Designing a minibinder for a bacterial STAS domain

A lone tryptophan sits near the start of a helix in our target, a STAS domain-containing protein from Gammaproteobacteria. The site around it takes in a lysine, a loop phenylalanine and a pair of serines at the tip of another helix.

Target sequence: MNTIKDDKYMVVYQPEQANIIFSGSFMLNGTSAYEPILELMKTAAEEQTINPLTIDIRQLQFINSSGINMMTKFVMYITEVKQLKTEVILLITQTTTWQRKLSINLQRLMPSLQEKLA

Starting minibinder, 94 residues: SRPELLAKALNKGLSFKERAKYLKKYVKAVEKAFDKLEGDEKAHADKSVKNAYELIDKANKLMDEDEEKNRKEIRDLIEFVGGNIKFQYNFFLN

The two are predicted to dock like this:
């Protein structure tokens, strides 16, 4: 399954472009509600062995603390749990400063994470 | 203080009514601390605060309906709001 969709948000994994696109407002209550999204991201990181995996959050309007925690679990999965070689690019909107704060926090956990501005 | 308000909101020795009262005071104190934020960060933080107030109202409604029957849900809401707002404070202001 490459798409997780709701009235308020969407996550789309595009395997051939090595791309995961987040859009909308993520207000899921609790960590377990985010597990399907985390599993999609883990699957993508394990599948993408050639090209960098892009996490495109330019259309992400809002994400709550549980969602941010899910993102930190994703980067820890790559670096600590599985020690995957997958390169990750976080694609953000340059003028959206909360996205820059998220990028900084994820880079602390995964120093190899590349930030790409648009 | 904010840490004392949160500690009381999460104190299982207090009634749910008292815990929700302190939680609302905690959220209000964090909301005031967010006044120094601007632009998209302020908008994001404000949405977190609005959601927190809505969940506190839901917890109070569940108490009014049947506190004993709804005990687990009330507790889960109080603790979720406390953790979420504490996380958001640190995310934006640390």
């Amino acid at each position: 399954m490459n798409t997780i969709k709701d009235d308020k948000y969407m996550v789309v994994y595009q395997p051939e472009q090595a791309n995961i696109i987040f859009s909308g407002s993520f207000m899921l209550n609790g960590t377990s509600a985010y597990e399907p999204i985390l599993e999609l991201m883990k699957t993508a990181a394990e599948e993408q062995t050639i090209n960098p995996l892009t996490i495109d959050i330019r259309q992400l309007q809002f994400i709550n603390s549980s969602g941010i925690n899910m993102m930190t679990k994703f980067v820890m999965y790559i670096t600590e749990v599985k020690q995957l070689k997958t390169e990750v690019i976080l694609l953000i909107t340059q003028t959206t400063t909360w996205q820059r704060k998220l990028s900084i926090n994820l880079q602390r956990l995964m120093p190899s994470l590349q930030e790409k501005l648009a | 203080s904010r840490p004392e308000l949160l500690a009381k909101a999460l104190n299982k020795g207090l009634s749910f009514k008292e815990r929700a009262k302190y939680l609302k005071k905690y959220v209000k104190a964090v909301e005031k601390a967010f006044d120094k934020l601007e632009g998209d960060e302020k908008a994001h933080a404000d949405k977190s605060v609005k959601n927190a107030y809505e969940l506190i109202d839901k917890a109070n409604k569940l108490m009014d309906e049947d506190e004993e029957k709804n005990r687990k849900e009330i507790r889960d809401l109080i603790e979720f709001v406390g953790g979420n707002i504490k996380f958001q404070y640190n995310f934006f202001l640390n």

The binder meets this site with its third and fourth helices. Every structure and binding effect here is computed, with nothing measured. Each step mutates the incumbent, meaning the best binder so far.

1. In helix 4, binder Phe87 rests against target Ser65 and Ile68. Does p.Phe87Arg bring stronger binding? Yes, predicted binding is much stronger, and this becomes the incumbent. The arginine trades that packing for hydrogen bonds to target Ser65 and Ser66, which suggests that the serines welcome a polar partner.

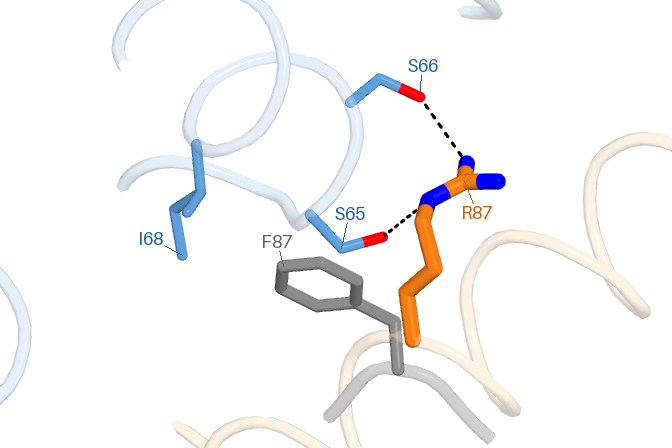
Here p.Phe87Arg appears with the old side chain gray, the new one orange, and target Ser65, Ser66 and Ile68 blue. Only one of the repeated predictions is pictured each time, with dashes for its possible hydrogen bonds; only those that persist from model to model count as bonds in the text.

2. Binder Glu41 in helix 3 lies against target Thr97 and Trp98, while binder Leu77 in helix 4 has no lasting target contact. Is p.Glu41Lys + p.Leu77Phe worth synthesizing for tighter binding? No, it is predicted to bind far worse. No reliable bound arrangement emerges. Repulsion from nearby target Lys101 is plausible, but either mutation could be responsible.

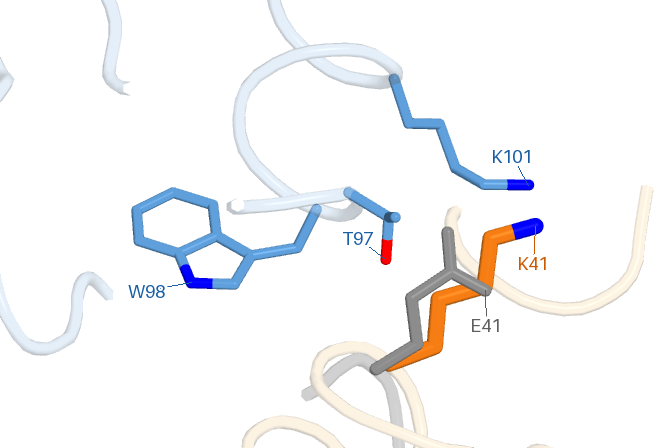
The p.Glu41Lys mutation, overlaid on the earlier pose, with target Thr97, Trp98 and Lys101.

3. In helix 3, binder His44 touches target Phe62, Ile63 and Trp98 and hydrogen-bonds to the Ile63 backbone. Binder Lys47 hydrogen-bonds to target Ser25 and touches Met27 and Phe62. Is p.His44Ile + p.Lys47Trp affinity-enhancing, affinity-reducing or neutral? Strongly affinity-reducing, by prediction. The binder cannot be placed with confidence, perhaps because isoleucine has no polar group and tryptophan lacks lysine's flexible reach.

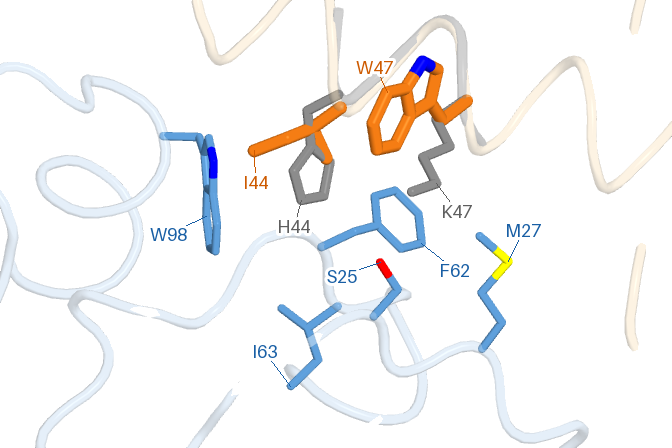
The p.His44Ile + p.Lys47Trp pair, overlaid on the earlier pose, with target Ser25, Met27, Phe62, Ile63 and Trp98.

4. In helix 4, binder Asn84 hydrogen-bonds to target Ser65, and binder Arg87 to both serines. Should p.Asn84Asp + p.Arg87Phe be avoided? No, it boosts predicted binding and becomes the incumbent. Asp84 bonds to the backbone and side chain of target Ser65, Phe87 recovers its packing, and binder Glu41 gains a salt bridge to target Lys101. Only Asp84 now differs from the start, so it accounts for the net progress, probably because negative charge suits the exposed backbone amides where a helix begins.

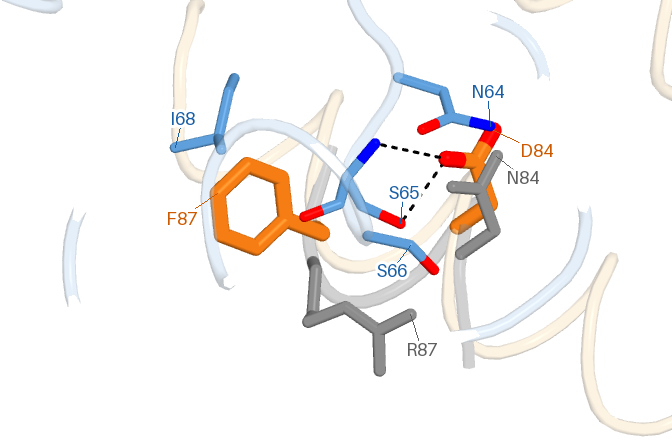
The p.Asn84Asp + p.Arg87Phe pair with target Asn64, Ser65, Ser66 and Ile68.

5. Binder Glu41 now pairs with target Lys101, binder His44 bonds to target Ile63, and binder Phe80 in helix 4 covers target Asn29 and Gly30. Say we engineer p.Glu41Ala + p.His44Leu + p.Phe80Lys: gain, loss or no real change? A large predicted loss. No dependable complex appears, and with a charge, a hydrogen bond and a flat ring removed together, the blame cannot be divided.

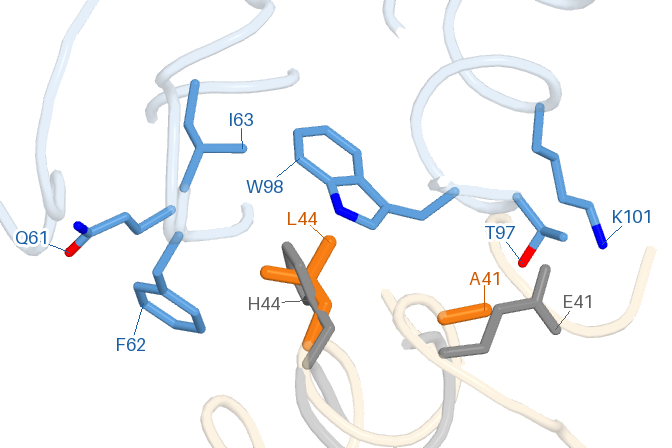
The p.Glu41Ala + p.His44Leu mutations with target Phe62, Ile63, Thr97, Trp98 and Lys101.

6. Binder Leu55 in helix 3 grazes target Asn29, on the loop that binder Phe80 covers. Does p.Leu55Ala + p.Phe80Met help or hurt? It hurts predicted binding badly. Ala55 makes no stable contact, and Met80 keeps target Asn29 but loses Gly30. A ring may fit over glycine better than a flexible chain does, though the missing leucine could also matter.

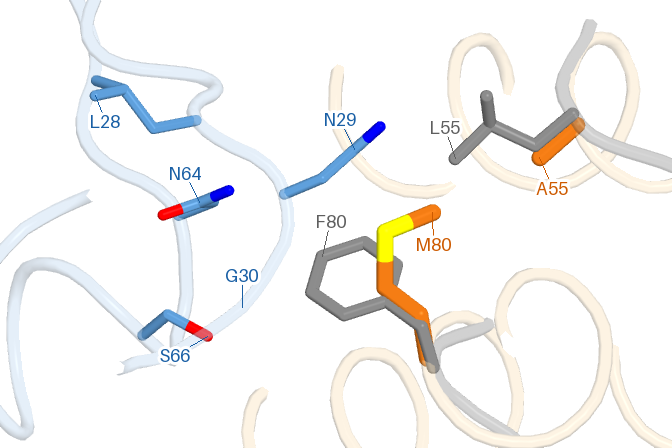
The p.Leu55Ala + p.Phe80Met pair with target Leu28, Asn29 and Gly30.

7. Binder Phe80 lies on that loop, and binder Asp84 holds target Ser65. Does p.Phe80His + p.Asp84His bind more strongly than the incumbent? No, modelled binding weakens sharply. His80 only brushes the target, while His84 touches target Asn64 and bonds to Ser65 but no longer to its backbone. Looser packing and the lost negative charge may both contribute.

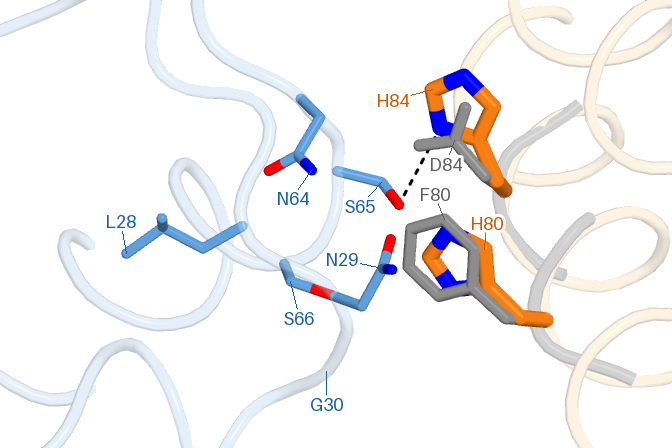
The p.Phe80His + p.Asp84His pair with target Asn29, Gly30, Asn64, Ser65 and Ser66.

8. Binder Asp84 accepts a hydrogen bond from the backbone of target Ser65. Is p.Asp84Lys worth making for a tighter binder? No, it is expected to bind far worse. The complex has no trustworthy geometry. Lysine's side chain cannot accept that bond, and its positive charge probably suits the start of a helix poorly.

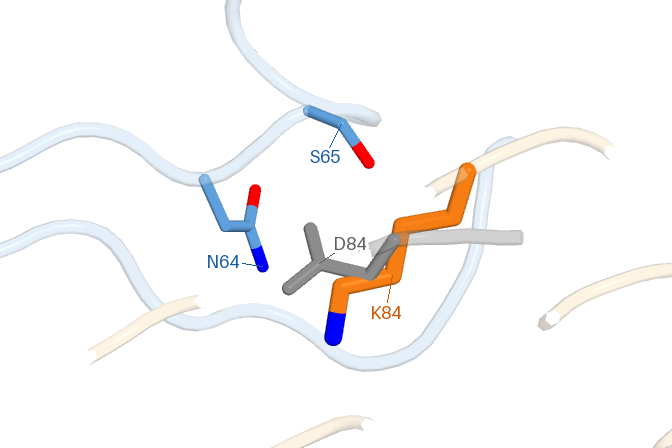
The p.Asp84Lys mutation with target Asn64 and Ser65.

9. Binder His44 and Asp84 bond to the target backbone at Ile63 and Ser65, and binder Leu77 skims target Asn29. How should we classify p.His44Asn + p.Leu77Ala + p.Asp84Val: enhancing, reducing or neutral? It greatly reduces computed affinity. The binder's placement becomes uncertain, possibly because both backbone attachments are disturbed at once.

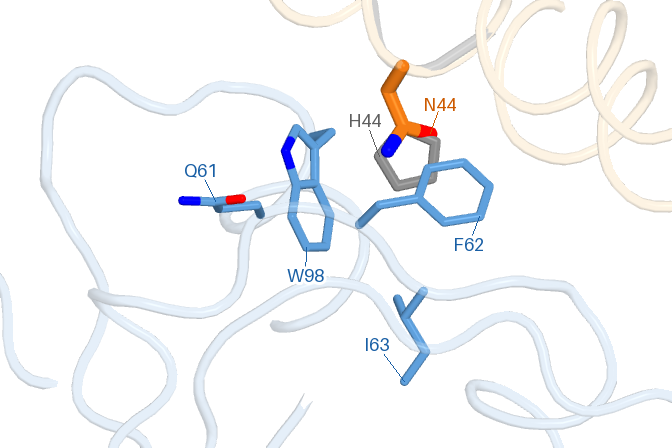
The p.His44Asn mutation, overlaid on the earlier pose, with target Gln61, Phe62, Ile63 and Trp98.

10. Binder Leu55 only just reaches target Asn29. Should we steer clear of p.Leu55Arg? Yes, predicted binding drops. Arg55 adds hydrogen bonds to target Asn29 and the Met27 backbone, so the contacts do not explain the loss. Pulling a flexible, charged side chain out of water may cost more than those bonds repay.

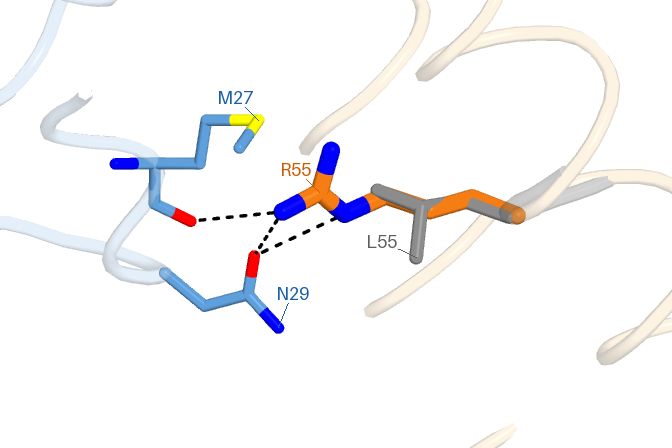
The p.Leu55Arg mutation with target Met27 and Asn29.

11. Binder Phe80 sits over target Asn29 and Gly30, with binder Asp84 bonded to target Ser65. Suppose we build p.Phe80Tyr + p.Asp84Asn: does binding rise, fall or hold? It falls steeply in the prediction. Tyr80 keeps the packing and adds a bond to the backbone of target Leu28, but Asn84 lacks the bond to the target's Ser65 backbone. Losing aspartate is a likely cause given step 4, though tyrosine is not cleared.

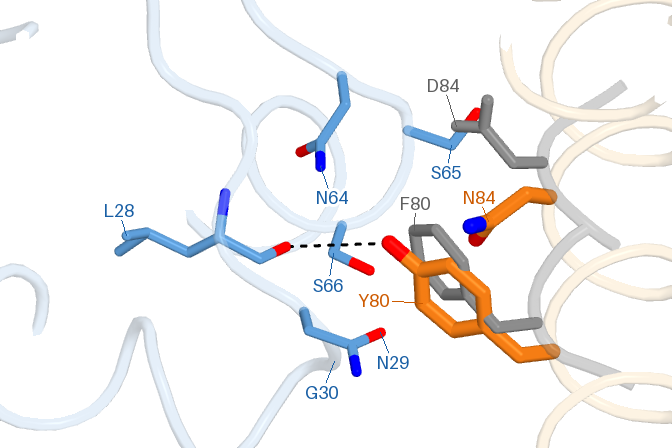
The p.Phe80Tyr + p.Asp84Asn pair with target Leu28, Asn29, Gly30 and Ser65.

12. Binder Leu55 and Phe80 face target Asn29, while binder Phe91 in helix 4 nestles among target Ile68, Lys101 and Leu102. Does p.Leu55Phe + p.Phe80Tyr + p.Phe91Ile help or hurt? It hurts computed binding severely. No convincing complex results. Crowding at the loop and an underfilled hydrophobic patch are both possible reasons.

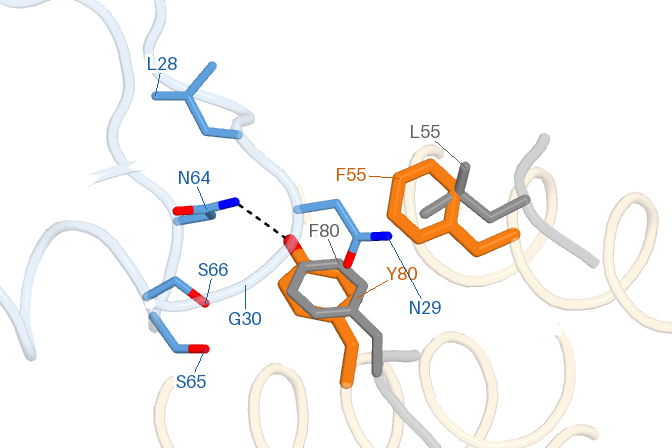
The p.Leu55Phe + p.Phe80Tyr mutations, overlaid on the earlier pose, with target Leu28, Asn29 and Gly30.

13. Binder Glu41 lies along target Thr97 and Trp98 and forms a salt bridge with Lys101. Does p.Glu41Ala alone strengthen binding? No, predicted binding weakens. Ala41 merely grazes target Thr97, and the backbone of binder Phe92 loses its hydrogen bond to target Lys101. Glutamate's length and charge both seem useful.

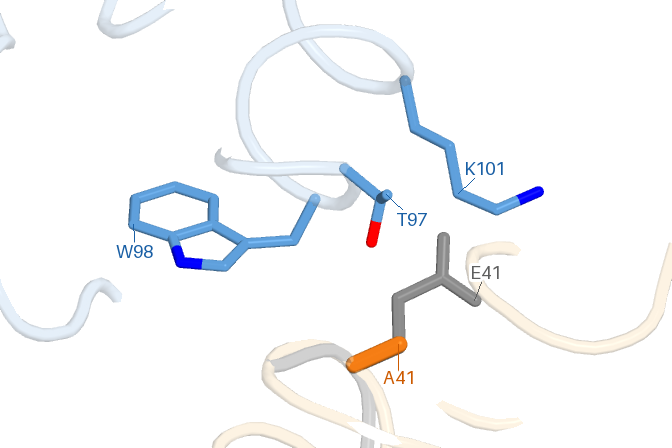
The p.Glu41Ala mutation with target Thr97, Trp98 and Lys101.

14. Binder Glu41 and Phe92, the latter near the end of helix 4, both engage target Trp98 and Lys101. Would p.Glu41Arg + p.Phe92Tyr repay synthesis? No, it is predicted to bind much worse. Arg41 still touches target Thr97 and Trp98 but loses the salt bridge, and Tyr92 hardly reaches Trp98. Charge repulsion and poorer aromatic packing may share the blame.

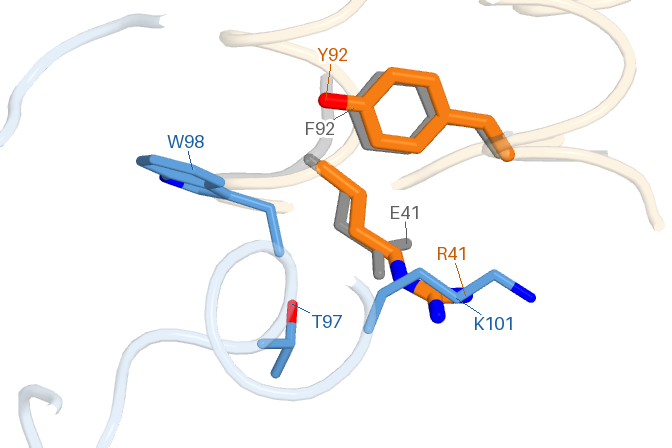
The p.Glu41Arg + p.Phe92Tyr pair with target Thr97, Trp98 and Lys101.

15. Binder Phe91 presses against target Ile68, Lys101 and Leu102. Does p.Phe91Leu count as affinity-enhancing, affinity-reducing or neutral? It is modelled as strongly affinity-reducing. Leu91 makes only glancing contact with target Ile68, Lys101 and Asn105. Being hydrophobic is apparently not enough without the ring's reach and breadth.

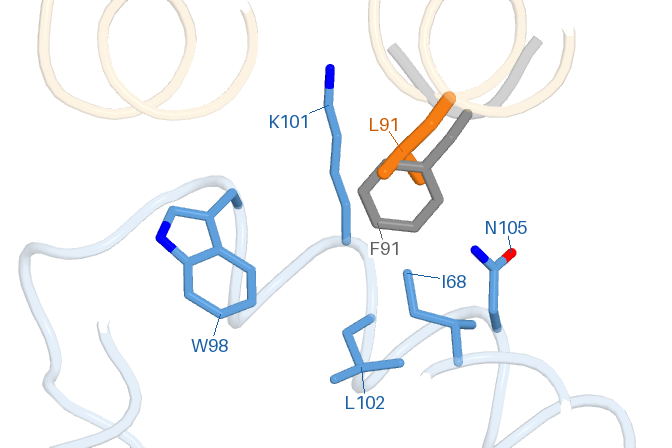
The p.Phe91Leu mutation with target Ile68, Lys101, Leu102 and Asn105.

16. In helix 3, binder Ser48 touches target Phe62 and binder Asn51 grazes target Met27. In helix 4, binder Gln88 skims target Ile63, Asn64 and Ser65. Should p.Ser48Gly + p.Asn51Arg + p.Gln88Phe be avoided? No, predicted binding improves, and all three mutations enter the incumbent. Phe88 settles against target Asn64, Ser65 and Ile68, and Arg51 against Met27, while Gly48 largely lets go of Phe62. Broader packing probably helps, but no single mutation can take the credit.

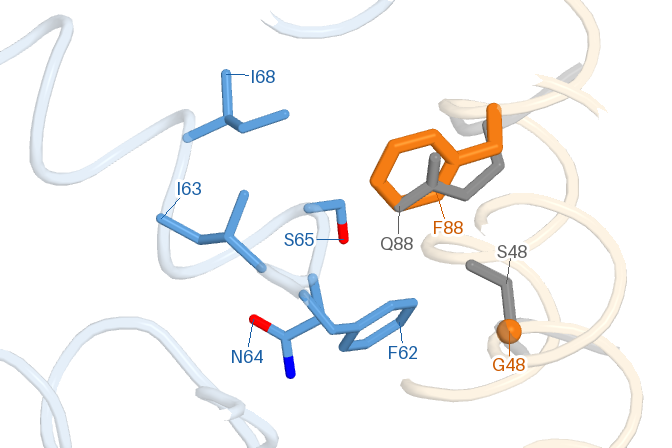
The p.Ser48Gly + p.Gln88Phe mutations with target Phe62, Asn64, Ser65 and Ile68.

17. Binder Asp40 in helix 3 hydrogen-bonds to target Thr97 and the backbone of Thr97 and Trp98. Binder Arg51 and Asp84 meet target Met27 and Ser65. Say we introduce p.Asp40Ala + p.Arg51Leu + p.Asp84Glu: gain, loss or neither? A large loss in predicted binding. Leu51 touches target Met27 and Phe62, and Glu84 bonds to both serines, but Ala40 only brushes target Trp98. Losing Asp40's bonds plausibly outweighs the additions, though that mutation is not tested alone.

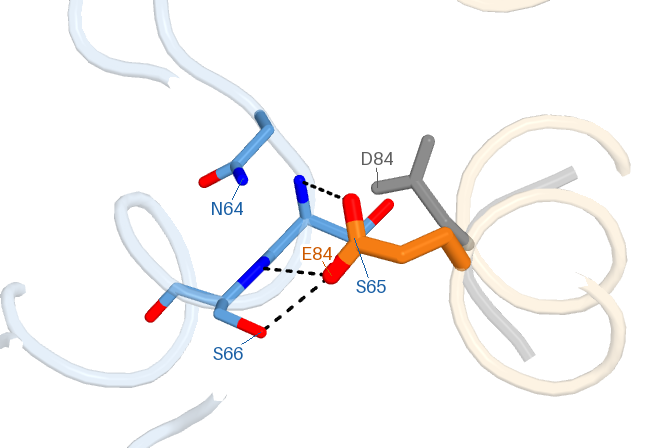
The p.Asp84Glu mutation with target Asn64, Ser65 and Ser66.

The best design overall comes from step 16 and carries p.Ser48Gly + p.Asn51Arg + p.Asn84Asp + p.Gln88Phe. Its interface is confidently modelled, and it is predicted to bind far better than the start.

Final sequence: SRPELLAKALNKGLSFKERAKYLKKYVKAVEKAFDKLEGDEKAHADKGVKRAYELIDKANKLMDEDEEKNRKEIRDLIEFVGGDIKFFYNFFLN

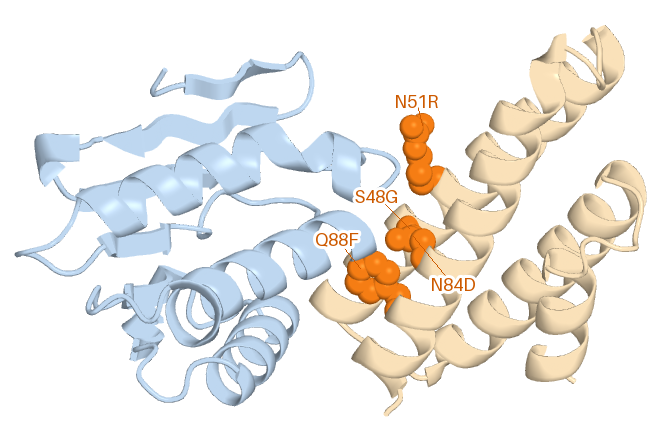
The final complex, with the target pale blue, the binder pale orange and side chains that differ from the start as orange spheres.

For this target, the predictions favor acidic binder side chains where target helices begin: Asp84 at Ser65 and, less directly tested, Asp40 at Thr97 and Trp98. They also favor binder Glu41 opposite target Lys101. Binder His44 and Lys47 supply hydrogen bonds and packing around target Phe62, although they are only ever changed in combinations.

Around those polar contacts, the predictions favor aromatic rings. The clearest case is binder Phe91 against target Ile68 and Leu102. It is joined by binder Phe80 over target Gly30, binder Phe87 and Phe88 beside target Ser65 and Ile68, and binder Phe92 on target Trp98. Binder position 87 also does well as arginine alongside Asn84, and Phe88 is favored together with Gly48 and Arg51.

In the binder, the predictions argue against lysine at 84, dropping the acid at 41, shrinking Phe91 and placing arginine at 55, and every combination that replaces His44 or Phe80 fares much worse. New hydrogen bonds alone do not guarantee better predicted binding.